A tryptophan, one helical turn from a tyrosine, stands out in the largely hydrophobic site of our target, an HPt domain-containing protein from Paracoccaceae. Facing it is a two-helix minibinder of 70 residues.

Target sequence: MTMVFEFRPSERIVIDTATLGDLFTRLGDRGAEDFVMETVEAISDTLAEVDGLLRKDRMDEIAPRAQRVSKLSAAIGLTSLARVSRDMGIAARRGDLVAYRAVWERLVRIGDRSLAQVWEVPGLSV

Starting binder: SAAIEVIELALIAIALIYLLIEFLVERKLEKASSPEEKERLEKFLEKAKKAASKMYDEAMKLLEEEEKKQ

The predicted pose of the binder on its target:
Amino acid sequence: MTMVFEFRPSERIVIDTATLGDLFTRLGDRGAEDFVMETVEAISDTLAEVDGLLRKDRMDEIAPRAQRVSKLSAAIGLTSLARVSRDMGIAARRGDLVAYRAVWERLVRIGDRSLAQVWEVPGLSV
Amino acid sequence: SAAIEVIELALIAIALIYLLIEFLVERKLEKASSPEEKERLEKFLEKAKKAASKMYDEAMKLLEEEEKKQ
Repeated sequence: MTMVFEFRPSERIVIDTATLGDLFTRLGDRGAEDFVMETVEAISDTLAEVDGLLRKDRMDEIAPRAQRVSKLSAAIGLTSLARVSRDMGIAARRGDLVAYRAVWERLVRIGDRSLAQVWEVPGLSV
Repeated sequence: SAAIEVIELALIAIALIYLLIEFLVERKLEKASSPEEKERLEKFLEKAKKAASKMYDEAMKLLEEEEKKQ
């Protein structure tokens, strides 16, 4: 049974399975799983840095973190996340993220599932 | 607006994290050799699907609230 997420404006949210499949071909199953787990952890750590920077009002330091999330996301086939993270970095450079602090805090509480929880899939080696 | 963009990031992150979990679990199911392992993986995936759906719906409600504020 497969869940489909439809993003506004009328865009289907999908993962790039060709990128993921290529990783498994090049690195083998264990190598690709390790790379994906490491990349997801790096995304999670970088987003935690963004959260800290927002709380410390260090907006100009957010753009390079957003760019890092974008590159990491693309490497494992999360292309929509890569695009939105790039857009967030552009907004941060303009100072447009200053008004987001309260909304960001609420979103963190709503989505209190870390990317690190992907490692808890039964049978995956951690 | 800026608030809407942050909420959209959350929606995309929730969806993509679930799709990644689904991809990894389905690869494990293809290699599973016992019915017990298959059942555990299927139950885990159903729990993950339910959690992701709930979080996605909550973030969509927040998006709708922010859009009304303009």

All structures and outcomes here are computed predictions, not measurements. Each trial mutates the reference, meaning the best binder so far, and is judged against it.

Trial 1 puts isoleucine in place of Arg27, which lies against the target's Phe24 and forms a salt bridge with its Asp29. The predicted effect on binding is unfavorable. No reliable pose emerges, but isoleucine cannot pair with a carboxylate, so the lost charge is a likely cause.

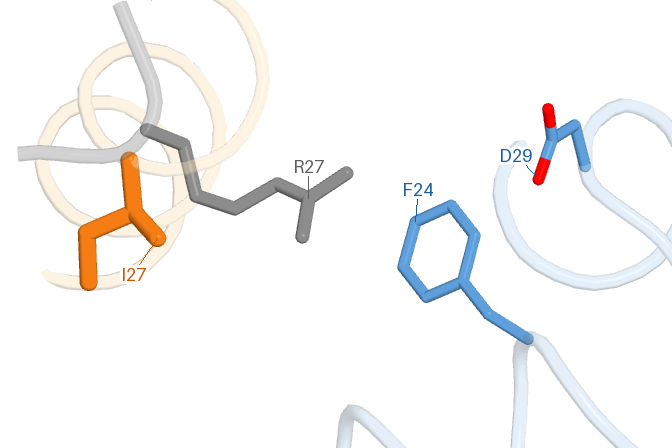
Isoleucine (orange) in place of the binder's Arg27 (gray), with the target's Phe24 and Asp29 in blue. Throughout, dashed lines are the polar contacts of just the one model drawn; the text follows the consensus of the predictions, so the two can differ.

Trial 2 has leucine in place of Ile21, which touches the target's Val118, and alanine in place of Phe23, which meets its Thr17, Leu20 and Phe24. The variant performs worse than the reference in the prediction, and its placement is uncertain. Removing the ring may leave a gap, though either mutation could be responsible.

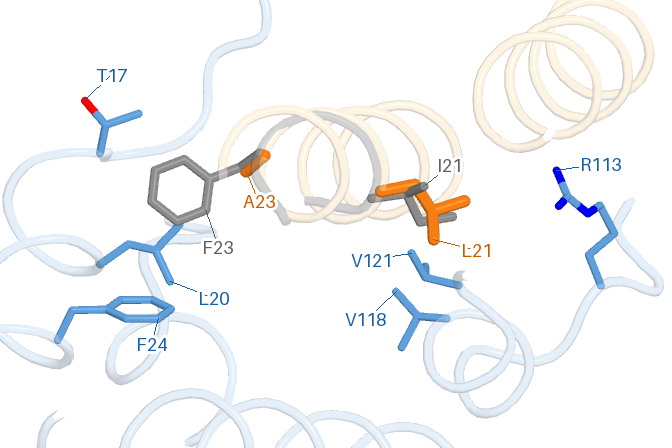
Leucine in place of Ile21 and alanine in place of Phe23, overlaid on the earlier pose, with the target's Thr17, Leu20, Phe24 and Val118.

Trial 3 puts tyrosine in place of Leu24, a neighbor of the target's Phe24, and aspartate in place of Glu67, which pairs with its Arg8. So mutated, the binder is expected to bind less strongly. Without a dependable structure, we can only suggest that tyrosine crowds the site or that the shorter acid reaches the arginine poorly.

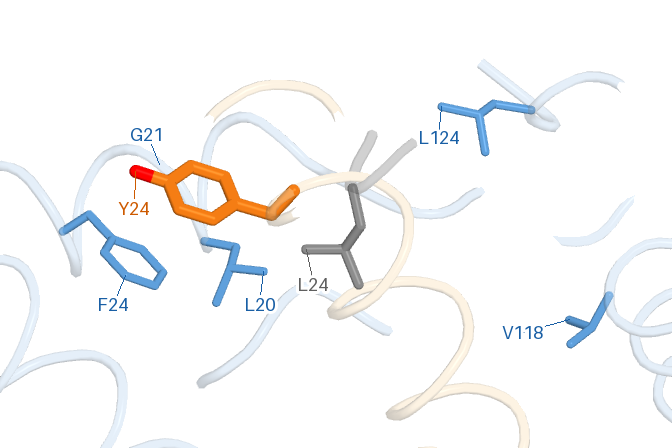
Tyrosine in place of Leu24, with the target's Leu20, Phe24 and Leu124.

Trial 4 puts phenylalanine in place of Ala10, which touches the target's Leu107, and tyrosine in place of Phe23, beside its Thr17, Leu20 and Phe24. The thing to know is that this pair strengthens the predicted interaction, so both enter the reference. Phe10 spans the target's Trp104, Leu107 and Val108, while Tyr23 keeps the old ring's partners and adds the target's Ile15. Burying more hydrophobic surface probably helps, but we cannot divide the credit.

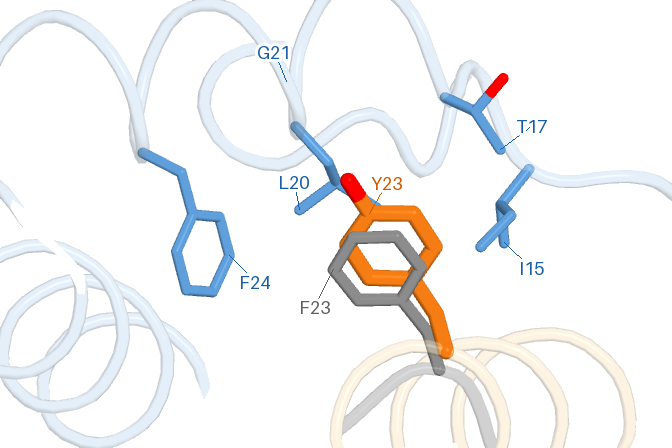
Tyrosine in place of Phe23, with the target's Ile15, Thr17, Leu20 and Phe24.

Trial 5 has phenylalanine in place of Ala2, a loop residue on the target's Tyr100, and serine in place of Tyr23, which covers its Ile15, Thr17, Leu20 and Phe24. The pair appears detrimental to modelled binding. Phe2 finds added partners, including the target's Leu54 and Met88, but Ser23 only grazes the target's Leu20, and Phe10 leaves the target's Trp104 and Val108. These losses seem to outweigh the gain.

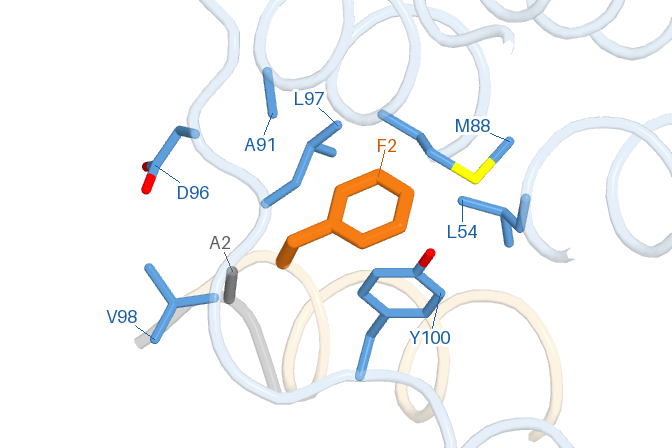
Phenylalanine in place of Ala2, with the target's Leu54, Met88, Leu97 and Tyr100.

Trial 6 puts asparagine in place of Ile12, set among the target's Phe7, Ser80, Leu81 and Val84, and glutamate in place of Tyr56, which rests on the target's Phe5 and hydrogen-bonds to its Glu6 backbone. The computed effect is unfavorable. Asn12 now meets only the target's Ile13, and Glu56 only its Phe7. Both are polar and probably costly to bury against such greasy partners.

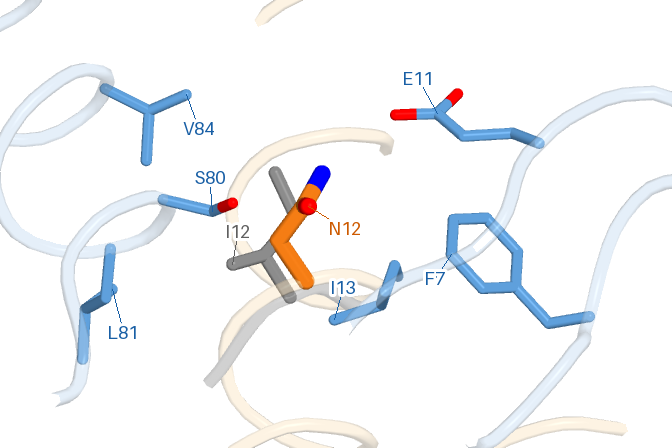
Asparagine in place of Ile12, with the target's Phe7, Ile13, Leu81 and Val84.

Trial 7 has threonine in place of Glu22 and tryptophan in place of Ser53. The glutamate touches the target's Thr2 and hydrogen-bonds to the backbone of its Met3, a residue the serine just brushes. This variant is predicted to perform far worse than the reference and has no trustworthy pose. A lost hydrogen bond or excess bulk beside the target's N-terminus could explain it.

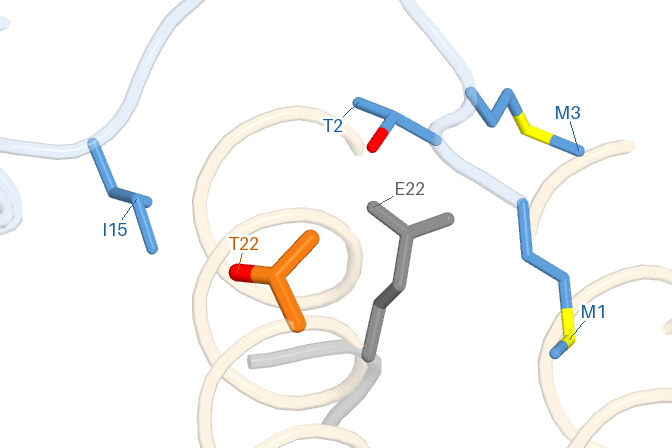
Threonine in place of Glu22, overlaid on the earlier pose, with the target's Met1, Thr2 and Met3.

Trial 8 puts proline in place of Ala2, on the target's Tyr100, and alanine in place of the binder's Leu20, which contacts the target's own Leu20 and Val36. With these mutations, expect much weaker binding. The complex cannot be placed with confidence. Alanine may open a hydrophobic cavity, and proline may constrain the start of the chain.

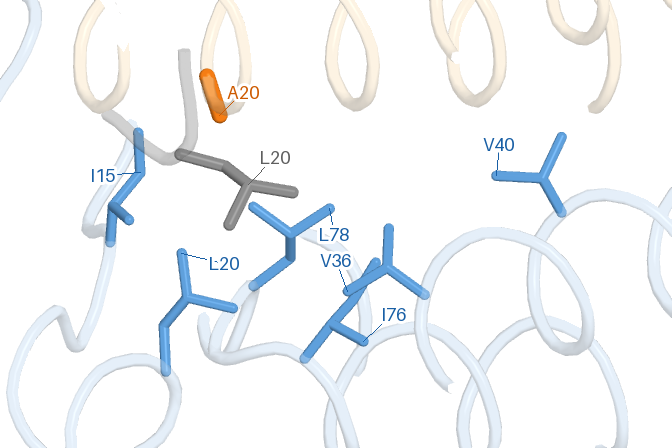
Alanine in place of the binder's Leu20, with the target's Leu20, Val36 and Val40.

Trial 9 has valine in place of Glu22, the partner of the target's Thr2 and Met3 backbone, and tyrosine in place of Val25, which scarcely reaches its Leu124. The point to remember is that the modelled interaction weakens greatly. No clear pose results. Valine's side chain cannot hydrogen-bond, but as in trial 7, a large added ring could equally be the cause.

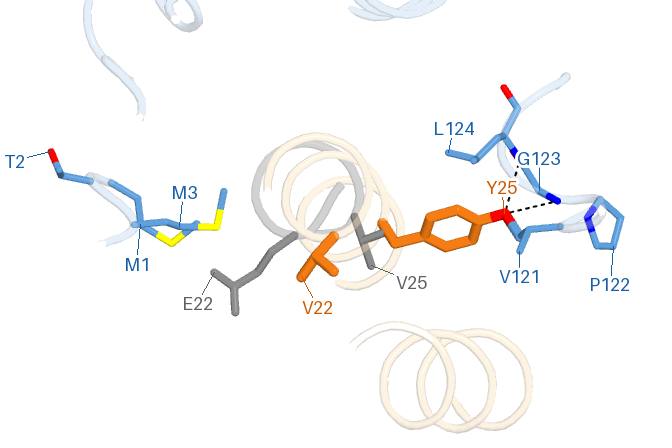
Valine in place of Glu22 and tyrosine in place of Val25, with the target's Thr2, Met3 and Leu124.

Trial 10 puts leucine in place of Met55, on the second helix, against the target's Ile110, Gly111, Ser114 and Leu115. The mutation appears highly detrimental to predicted binding. The new geometry is uncertain, but flexible, unbranched methionine plausibly lies along this target helix in a way that branched leucine cannot.

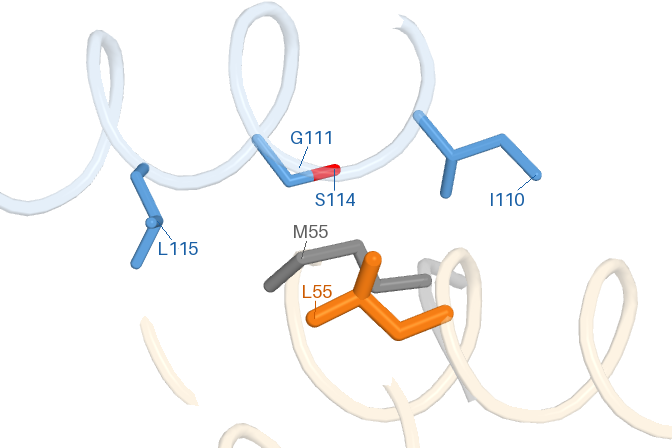
Leucine in place of Met55, overlaid on the earlier pose, with the target's Ile110, Gly111, Ser114 and Leu115.

Trial 11 has tryptophan in place of Leu24, which touches the target's Phe24 and Leu124. The predicted effect is strongly unfavorable. There is no credible pose to inspect, yet together with the tyrosine of trial 3, this suggests too little room for a large, rigid ring.

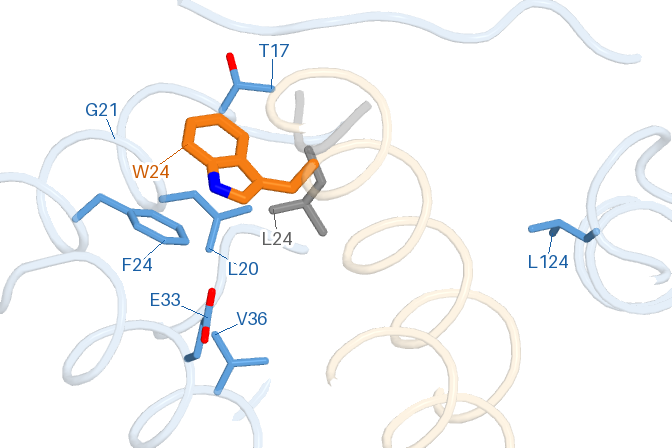
Tryptophan in place of Leu24, with the target's Phe24, Glu33, Val36 and Leu124.

Trial 12 puts valine in place of Tyr56, which engages the target's Phe5 and Glu6 backbone. In the calculation, this variant fares worse than the reference. Val56 holds no lasting contact, and Phe10 again slips off the target's Trp104 and Val108. Tyrosine probably suits this target loop by offering both a ring and a hydroxyl, which valine and glutamate lack.

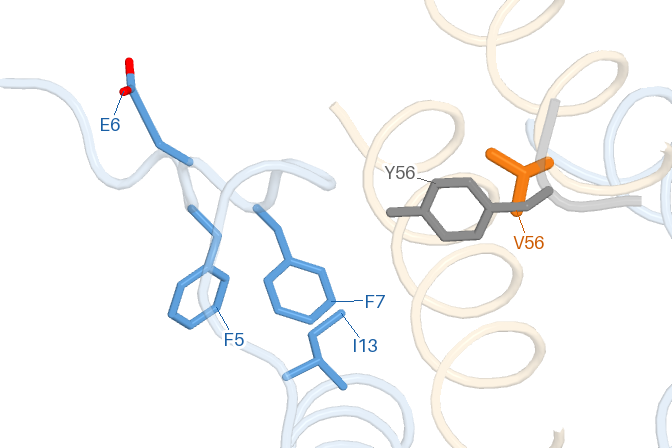
Valine in place of Tyr56, with the target's Phe5, Glu6 and Phe7.

Trial 13 has phenylalanine in place of Leu9, on the first helix, against the target's Val84 and Met88. So mutated, the binder is expected to bind far more strongly, and it becomes the reference. Phe9 keeps those partners and reaches the target's Leu47, Val69, Leu81 and Ser85. The ring apparently fills a hydrophobic pocket between helices that leucine only caps.

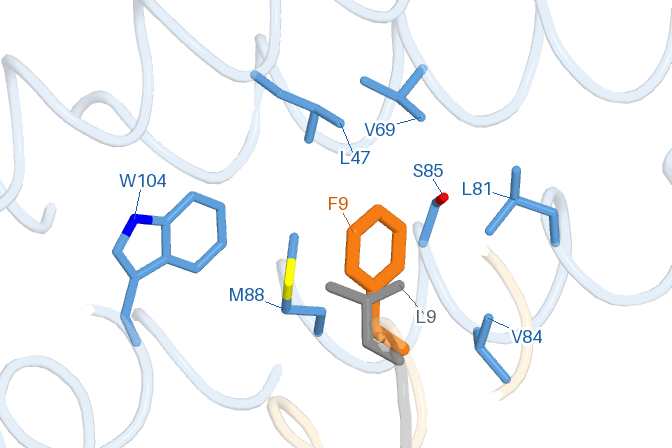
Phenylalanine in place of Leu9, with the target's Leu47, Val69, Leu81, Val84, Ser85 and Met88.

Trial 14 puts valine in place of Phe9, in that pocket, and tyrosine in place of Phe44, which touches the target's Val121 and Leu124. Note that the pair greatly weakens the predicted interaction. Tyr44 gains a hydrogen bond to the target's Val118 backbone, but Val9 reaches only the target's Val84 and Met88. The emptied pocket is the likelier cause.

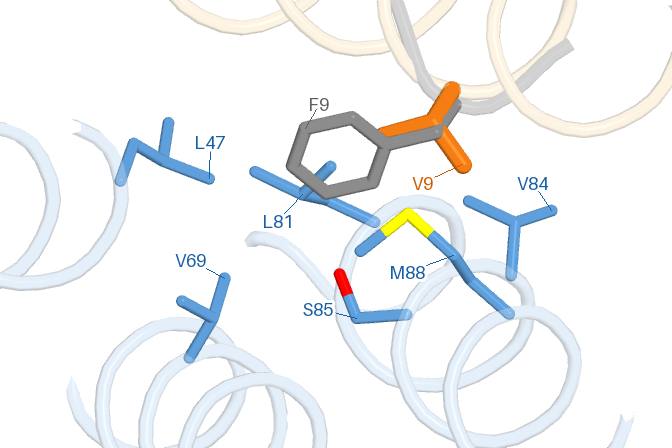
Valine in place of Phe9, with the target's Leu47, Val69, Val84 and Met88.

Trial 15 has glycine in place of Ala2, now against the target's Gly95 and Tyr100, and tyrosine in place of Phe44, beside its Val121 and Leu124. The pair appears beneficial to computed binding, and both are carried forward. Gly2 makes only glancing contact, but the binder's Ser1 gains a backbone-to-backbone hydrogen bond with the target's Asp96. Tyr44 rests on the target's Val118, Val121 and Pro122. A more flexible terminus, a better-seated ring, or both may account for the gain.

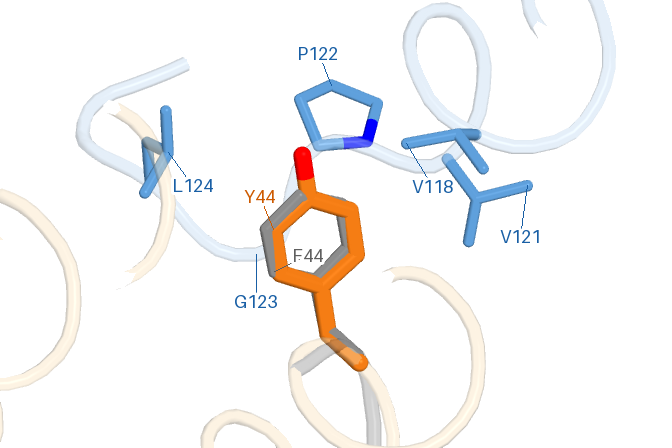
Tyrosine in place of Phe44, with the target's Val118, Val121 and Pro122.

Trial 16 puts valine in place of Phe9, which extends to the target's Leu47 and Val69, and leucine in place of Ile17, which touches its Val40. The modelled effect is strongly unfavorable. Val9 again retains only the target's Val84 and Met88, while Leu17 turns to the target's Leu115 and Trp119. The parallel with trial 14 points to the vacated pocket.

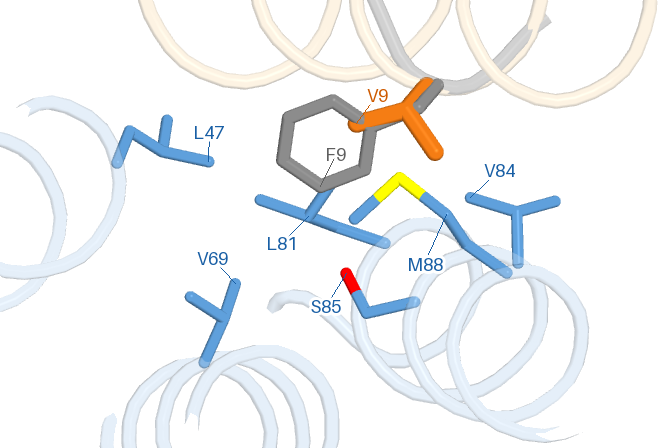
Valine in place of Phe9, with the target's Leu47, Val69, Leu81 and Met88.

Trial 17 has methionine in place of Leu24, against the target's Phe24 and Leu124, and glutamate in place of Ser53, which skims its Met3. The variant is predicted to perform about on par with the reference, which stays unchanged. Met24 meets the target's Phe24, Glu33 and Val36, and Glu53 leans on the target's Met3. Flexible chains may fit at these positions more easily than rings do.

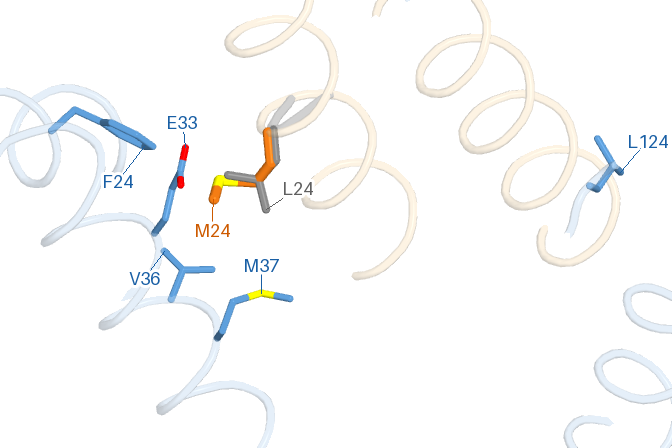
Methionine in place of Leu24, with the target's Phe24, Glu33 and Val36.

Trial 18 puts leucine in place of Ile17, on the target's Val40, and arginine in place of Lys49, on its Met3. This binder is expected to bind about as strongly, and neither mutation is kept. Leu17 shifts to the target's Leu115 and Trp119, seemingly an even trade, and Arg49 keeps lysine's partner. That further implicates Val9 in trial 16.

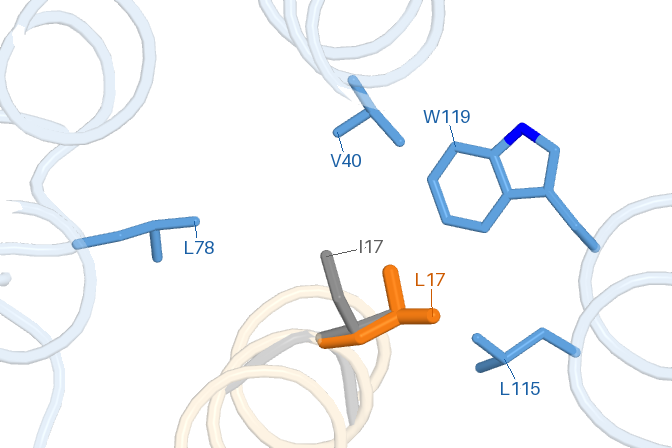
Leucine in place of Ile17, with the target's Val40, Leu115 and Trp119.

The best design is therefore that of trial 15, carrying Gly2, Phe9, Phe10, Tyr23 and Tyr44. Its interface is confidently modelled, and it is predicted to bind far better than the starting binder.

Final binder: SGAIEVIEFFLIAIALIYLLIEYLVERKLEKASSPEEKERLEKYLEKAKKAASKMYDEAMKLLEEEEKKQ

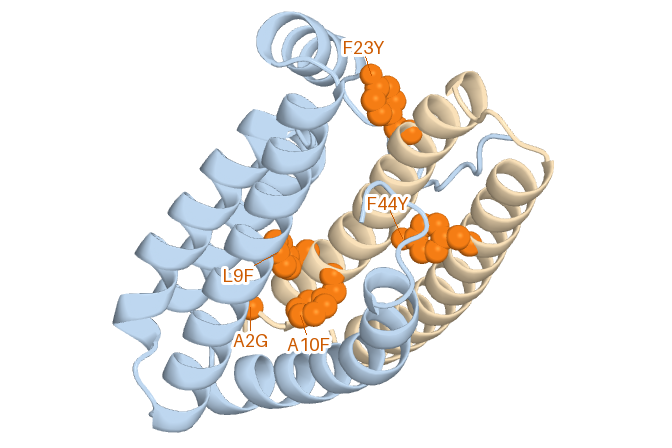
The final complex, with the target pale blue, the binder pale orange and the side chains that differ from the start as orange spheres.

For this target, the predictions most clearly favor phenylalanine at binder position 9, reaching the pocket at the target's Leu47 and Val69. They also favor Phe10 with Tyr23, and Gly2 with Tyr44, though only as pairs. On the second helix they prefer unbranched Met55 and the ring and hydroxyl of Tyr56, and on the first, Arg27 opposite the target's Asp29. Paired mutations suggest, less firmly, keeping the binder's hydrophobic Ile12 and Leu20 and its Glu22.

The predictions disfavor small side chains at binder positions 9 and 23, leucine at 55, and large rings at 24, where leucine or methionine serves. Added bulk seems to pay where the target has a hydrophobic space to receive it.